Client: The target is Staphylococcus protein vraC: MQRYLNVGRKETRYLNIEQQALMDYQALFDDASTTTIPLLFFARYWSKFELFQPFIGEAITLVETNVNQPQAILYEASIEATMTYMAYKKIKGFERFQFELALPHDNTIQQTFVKRVGH

The starting minibinder is: MKIHVYRDEDDNRKIDRLVGEAVDEFRRTGDAMGAIRKLKKKLLAEGFTENEVRVIVLDKFELFQ

The predicted pose of the binder on its target:
Amino acid sequence: MQRYLNVGRKETRYLNIEQQALMDYQALFDDASTTTIPLLFFARYWSKFELFQPFIGEAITLVETNVNQPQAILYEASIEATMTYMAYKKIKGFERFQFELALPHDNTIQQTFVKRVGH
Amino acid sequence: MKIHVYRDEDDNRKIDRLVGEAVDEFRRTGDAMGAIRKLKKKLLAEGFTENEVRVIVLDKFELFQ
Repeated sequence: MQRYLNVGRKETRYLNIEQQALMDYQALFDDASTTTIPLLFFARYWSKFELFQPFIGEAITLVETNVNQPQAILYEASIEATMTYMAYKKIKGFERFQFELALPHDNTIQQTFVKRVGH
Repeated sequence: MKIHVYRDEDDNRKIDRLVGEAVDEFRRTGDAMGAIRKLKKKLLAEGFTENEVRVIVLDKFELFQ
């Protein structure tokens, strides 16, 4: 199975932060800052990573999000981010896999997904 | 700051239903933000926290393109 062979791989990309998309998100949640990017906003960029592409067309379910934000990120049109394939486990008919997105200033977002095996 | 959001199978079923209704509304009206605002209100009414709602909306945002 190729899924567990990729554990530990990293991919670094520069994310293009579209100002209108950010403004729409901030307006939706009444975020007060106009100079920083809410960290959870970066969760929308998972599909930009080649490392995550094998999972996009599959029936996966997001089951956990864990954010550690020691420092705010000031808005820039281009933000460097590193995705890591953190973990894979297959148990009782389900695959469970976790990715981490590392952002400037030691900010991280980890997300865990599950998929039912055999479907 | 630290945020932790967890979902079980019942939560995901409810989310899928409400998201599906919002996508249907978006397709009828052409108003993505209006549909998402309504989705937000319904999720909060079901007892999801604001951080849970943020995660749901960001996970499903592509459906409103």

How does it sit?

Consultant: Its first strand pairs with the target's strand from Val63 to Gln69, while its second and third helices cover target Tyr25, Leu28, Phe29 and Leu40. All structures and binding effects here are computed, with none measured.

Client: Isoleucine 36 to leucine changes a second-helix residue touching target Leu28. Does it disrupt association?

Consultant: No, predicted association is promoted, making this the working design. Leucine still touches Leu28, while binder Lys40 gains a salt bridge to target Asp30 and binder Val57 reaches Leu28, suggesting better-seated helices.

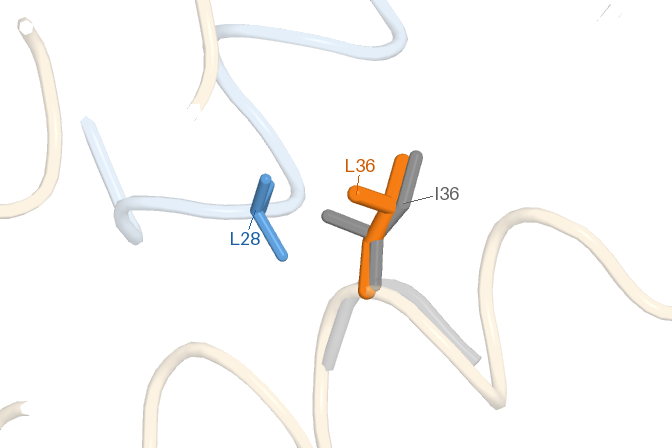
Isoleucine 36 to leucine beside Leu28, with the old side chain gray, the new orange and target residues blue. In every panel, a dashed line is a polar contact in that particular model; only those that persist from model to model count as bonds in the text.

Client: Next come valine 5 to tryptophan, arginine 7 to isoleucine and arginine 54 to phenylalanine. The first two pair with the target's strand; Arg54, in the third helix, bonds to target Tyr25 and Asp31. Real talk, bad news?

Consultant: Yes, predicted binding suffers greatly. Strand pairing survives, but phenylalanine lies against target Phe29, Pro38 and Leu40 without arginine's polar bonds, which may contribute.

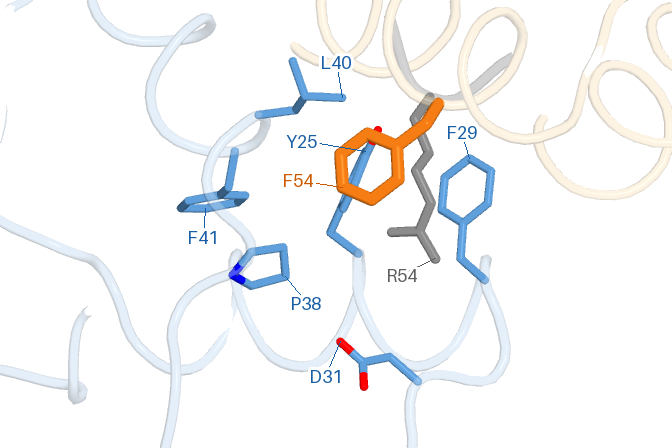
Arginine 54 to phenylalanine near target Tyr25, Phe29 and Asp31.

Client: Would you expect glutamate 50 to glutamine, arginine 54 to lysine and aspartate 59 to glutamate to destabilise the complex? The originals contact target Phe29, Asp31 and Leu62, respectively.

Consultant: Yes, it is predicted to be destabilised. Gln50 only grazes Phe29, and Lys54 bonds to neither target Tyr25 nor Asp31, so positive charge alone seems insufficient.

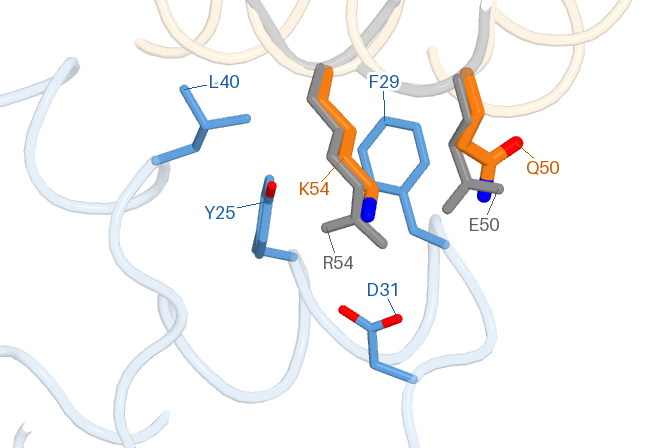
Arginine 54 to lysine and glutamate 50 to glutamine near target Phe29 and Asp31.

Client: Do histidine 4 to phenylalanine, lysine 40 to arginine and aspartate 59 to glutamate disrupt association? His4 bonds to target Glu64, Lys40 to target Asp30 and the Leu28 backbone; Asp59 touches target Leu62.

Consultant: Yes, modelled association is disrupted. Arginine still touches Leu28, but those bonds disappear, a plausible cause, and Glu59 hardly reaches Leu62.

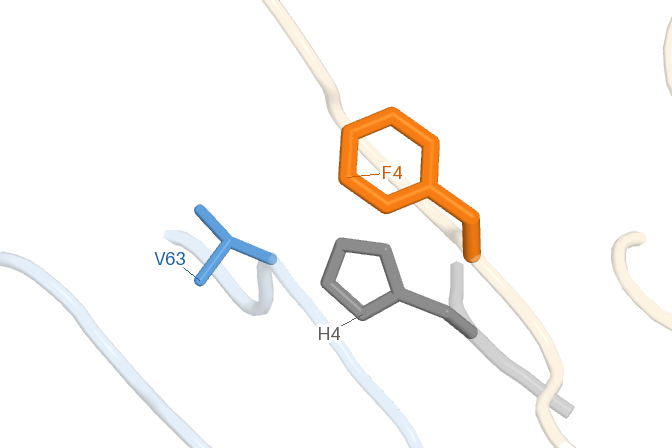
Histidine 4 to phenylalanine near target Val63, with the old binder overlaid on the new pose.

Client: Are isoleucine 3 to valine, arginine 37 to methionine and lysine 40 to glutamine bad news? Ile3 touches target Leu40 and Val67; the others meet target Leu28.

Consultant: Yes, predicted binding suffers badly. Val3 pairs with target Thr65 instead of Val67, suggesting a slipped strand, and both helix positions largely release Leu28.

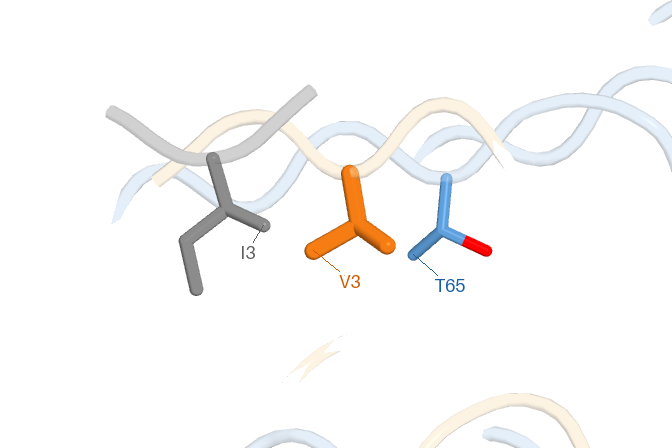
Isoleucine 3 to valine near target Thr65, with the old binder overlaid on the new pose.

Client: Would arginine 7 to glutamine, leucine 58 to tyrosine and phenylalanine 61 to tyrosine destabilise the complex? Arg7 meets target Leu62, Leu58 target Tyr25, Leu40 and Phe41, and Phe61 target Arg44.

Consultant: Yes, expected stability falls, despite Tyr61 hydrogen-bonding to Arg44. Binder positions 3 and 58 both lose Leu40, perhaps because the larger ring at 58 shifts the fit.

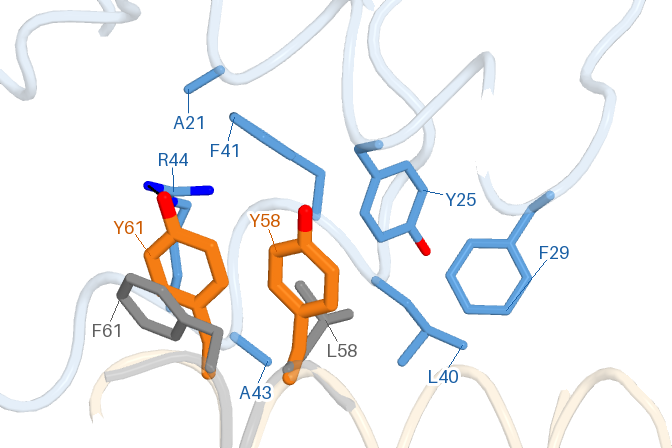
Leucine 58 and phenylalanine 61 to tyrosine near target Tyr25, Phe41 and Arg44.

Client: Do valine 5 to arginine, leucine 36 to phenylalanine and leucine 58 to glutamate disrupt association? The originals meet target Thr65, Leu28 and Phe41, respectively.

Consultant: No, predicted association is essentially unaffected. Glu58 forms a salt bridge with target Arg44 while the strand pairing rearranges, so gains and losses may cancel.

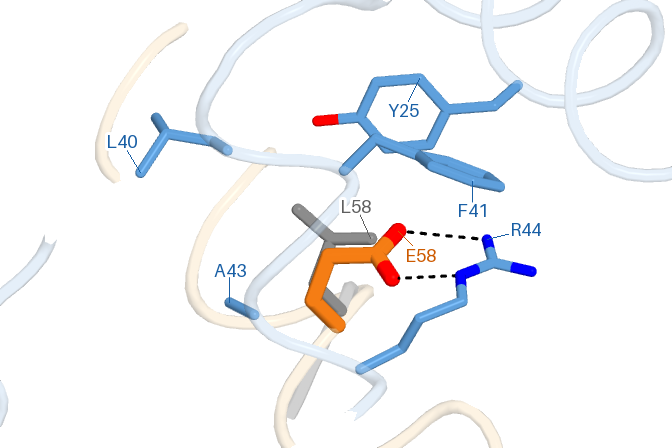
Leucine 58 to glutamate near target Phe41 and Arg44.

Client: Real talk, is lysine 40 to leucine alone bad news? The lysine holds target Asp30 and the Leu28 backbone.

Consultant: Yes, predicted binding suffers greatly. Leucine rests against target Leu28 and Phe29, but hydrophobic contact apparently cannot replace lysine's charged, hydrogen-bonding tip.

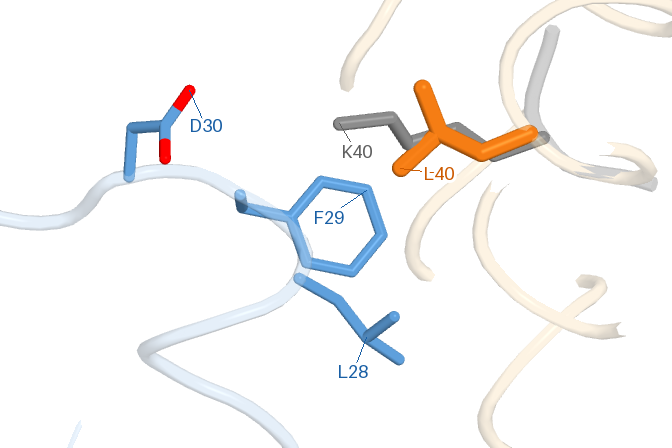
Lysine 40 to leucine near target Leu28, Phe29 and Asp30.

Client: Would histidine 4 to glutamate, arginine 37 to glutamate and lysine 40 to glutamine destabilise the complex? His4 meets target Glu64, the others target Leu28.

Consultant: Yes, predicted stability drops sharply. Gln40 keeps the backbone bond without the salt bridge, and Glu4 has no lasting contact. Added negative charge probably suits this acidic surface poorly.

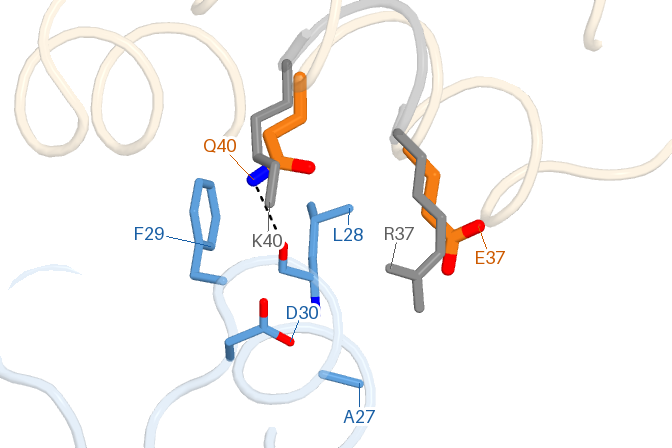
Lysine 40 to glutamine and arginine 37 to glutamate near target Leu28 and Asp30.

Client: Does methionine 1 to glutamine disrupt association? Met1 lies against target Gln69.

Consultant: No, modelled association is about unchanged. The packing goes but the backbone bond stays, suggesting this side chain matters little.

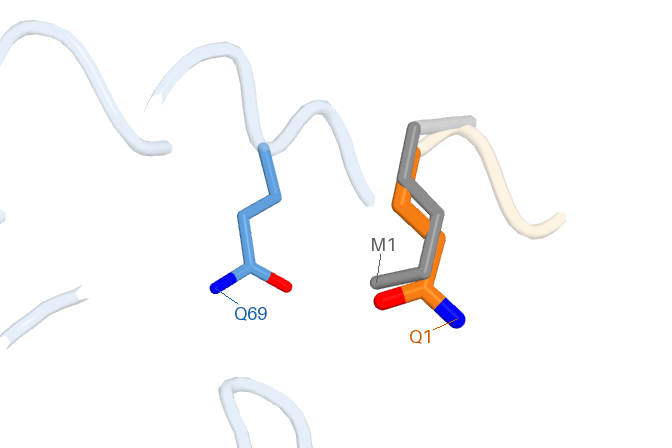
Methionine 1 to glutamine beside target Gln69.

Client: Are arginine 37 to glutamate, arginine 54 to leucine and leucine 58 to glutamine bad news? The originals contact target Leu28, Asp31 and Phe41, respectively.

Consultant: Yes, predicted binding suffers. Gln58 gains hydrogen bonds to target Arg44 and nearby backbone, but losing the polar bonds of binder Arg54 may outweigh them.

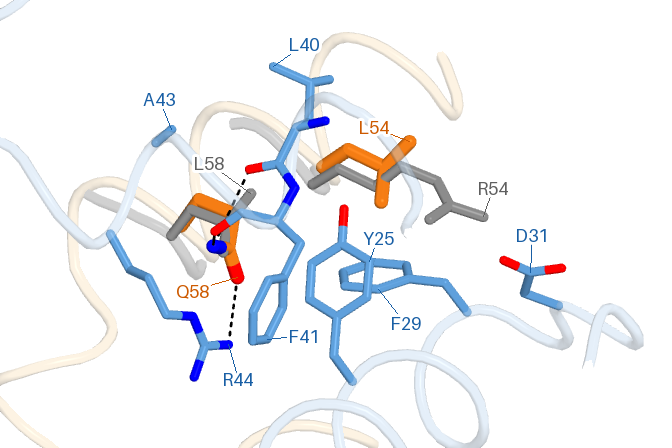
Leucine 58 to glutamine and arginine 54 to leucine near target Asp31, Phe41 and Arg44.

Client: Would lysine 40 to arginine, arginine 54 to tyrosine and aspartate 59 to proline destabilise the complex? The originals meet target Asp30, Asp31 and Leu62, respectively.

Consultant: Yes, severe destabilisation is predicted. Both aspartate salt bridges vanish, and proline, now against target Ala43, may distort the third helix.

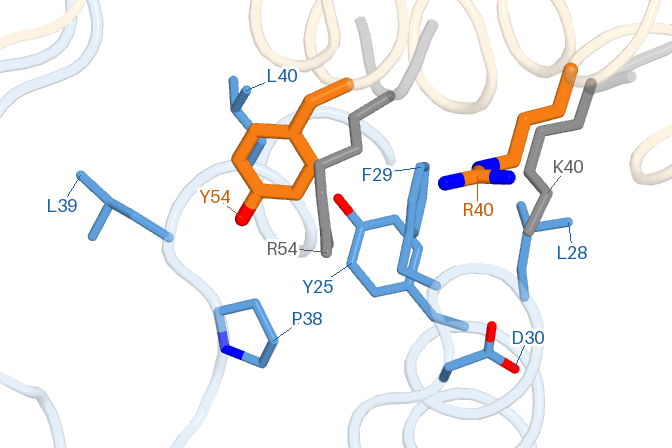
Arginine 54 to tyrosine and lysine 40 to arginine near target Tyr25, Phe29 and Asp30.

Client: Do arginine 7 to phenylalanine, leucine 36 to alanine and leucine 58 to glutamine disrupt association? The originals touch target Leu62, Leu28 and Phe41, respectively.

Consultant: No, predicted association is promoted, and all three enter the working design. Phe7 keeps the strand pairing, Ala36 keeps Leu28, and Gln58 hydrogen-bonds to target Arg44 and the Phe41 backbone. Those bonds may help with binder Arg54 retained, though this step isolates no swap. The gain comes despite binder Lys40 losing its salt bridge.

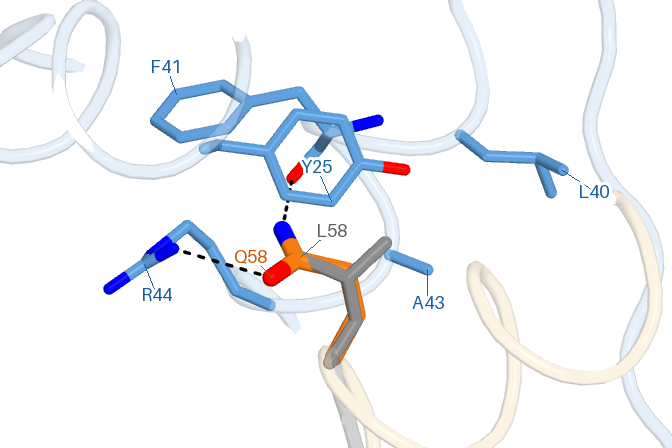
Leucine 58 to glutamine near target Tyr25, Phe41 and Arg44.

Client: Real talk, is isoleucine 3 to threonine bad news? Ile3 touches target Val67.

Consultant: No, the prediction is neutral, so isoleucine stays. Threonine loses the packing but retains the backbone bond, which seems sufficient.

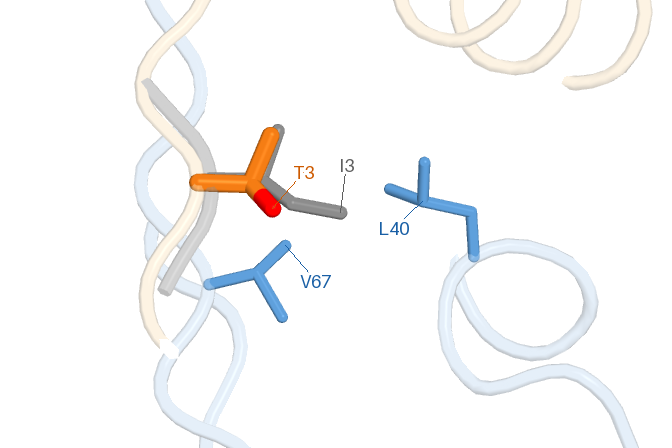
Isoleucine 3 to threonine near target Leu40 and Val67.

Client: Would you expect phenylalanine 61 to isoleucine to destabilise the complex? The ring rests on target Arg44.

Consultant: No, expected stability stays about the same. Isoleucine also meets Arg44, so a ring appears unnecessary.

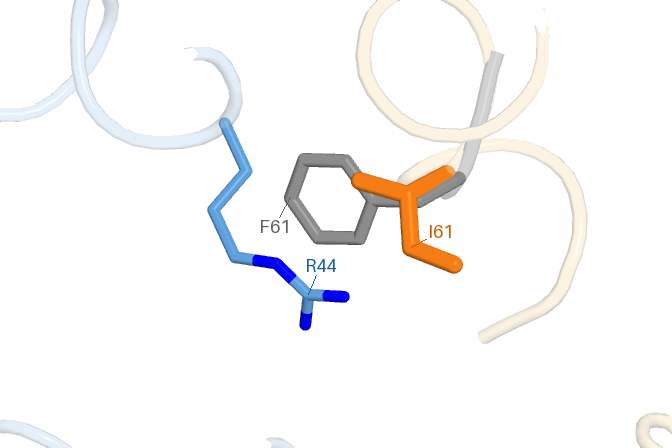
Phenylalanine 61 to isoleucine beside target Arg44.

Client: Does tyrosine 6 to asparagine disrupt association? Tyr6 leans on target Glu64.

Consultant: No, computed association is essentially unaffected. Asparagine only brushes target Val63 and Glu64, suggesting the ring adds little.

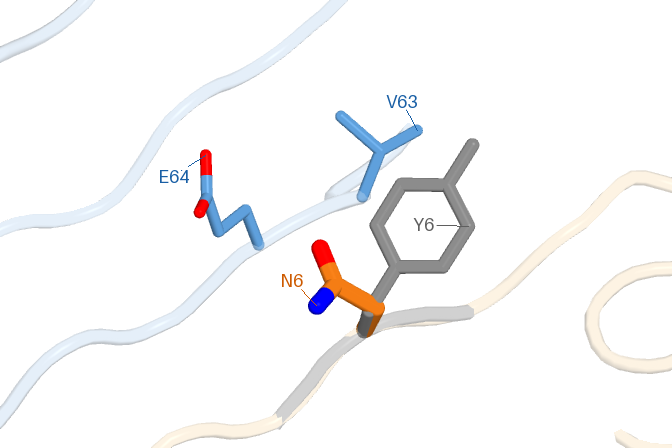
Tyrosine 6 to asparagine near target Val63 and Glu64.

Client: Are valine 5 to asparagine, arginine 54 to isoleucine and glutamine 58 to valine bad news? The originals bond to target Thr65, Asp31 and Arg44, respectively.

Consultant: Yes, predicted binding suffers. Asn5 keeps the pairing, and both helix replacements touch target Tyr25, but their lost polar bonds are a likely cost.

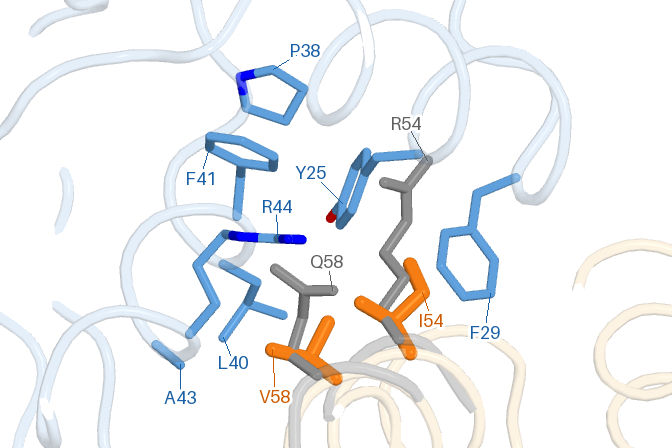
Glutamine 58 to valine and arginine 54 to isoleucine near target Tyr25, Phe29 and Arg44.

Client: Would glutamate 62 to leucine destabilise the complex? The glutamate just grazes target Ser47.

Consultant: No, predicted stability holds. Leucine merely skims target Leu28, so this position looks peripheral.

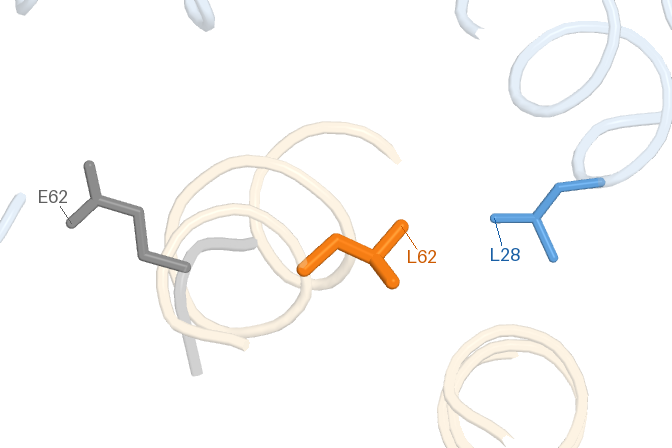
Glutamate 62 to leucine near target Leu28, with the old binder overlaid on the new pose.

Client: Does asparagine 12 to valine disrupt association? This first-helix residue touches target Thr61.

Consultant: No, modelled association is about unchanged, probably because valine makes the same contact.

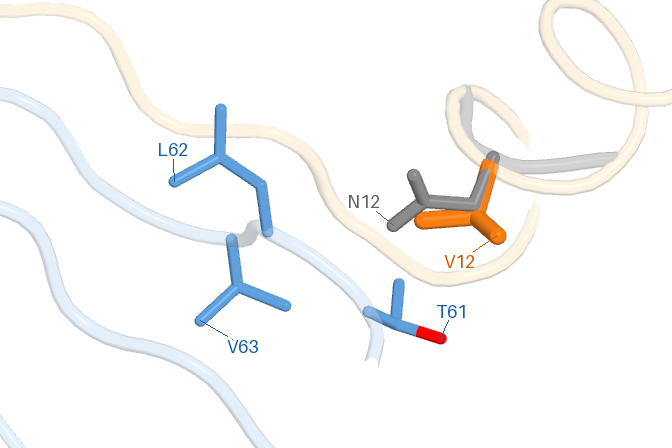
Asparagine 12 to valine near target Thr61.

Client: Which design comes out best?

Consultant: The working design with Phe7, Ala36 and Gln58, predicted to bind far better than the start, with a confidently modelled interface: MKIHVYFDEDDNRKIDRLVGEAVDEFRRTGDAMGAARKLKKKLLAEGFTENEVRVIVQDKFELFQ

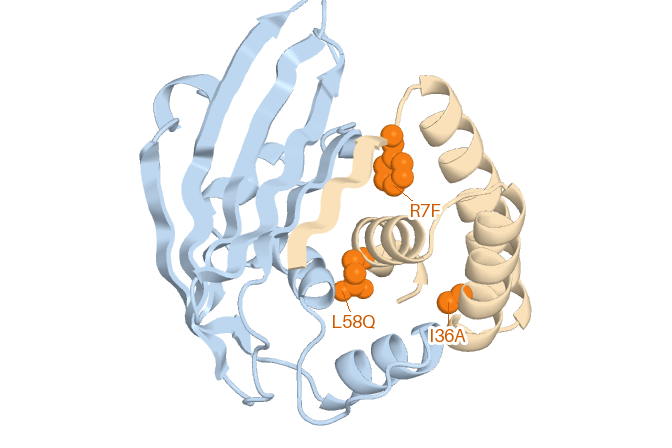
The final complex, target pale blue and binder pale orange, with side chains differing from the start as orange spheres.

Client: What does this target want from a binder?

Consultant: The predictions favor a strand paired along target Val63 to Gln69, with some side-chain freedom at binder positions 1, 3 and 6. They also favor helices covering target Tyr25, Leu28 and Phe29, where a small hydrophobic residue suffices at binder position 36.

Around that patch, they favor side chains that both pack and make polar bonds: binder Lys40 to the target's Leu28 backbone, Arg54 to target Asp31, and Gln58 to target Arg44 and the Phe41 backbone. Only Lys40 has support from a lone swap; the others are inferred from combinations. Avoid replacing Lys40 or Arg54, since every step doing so lowers predicted binding, even with charge preserved. More tentatively, avoid acidic residues facing target Glu64 and proline within the third helix.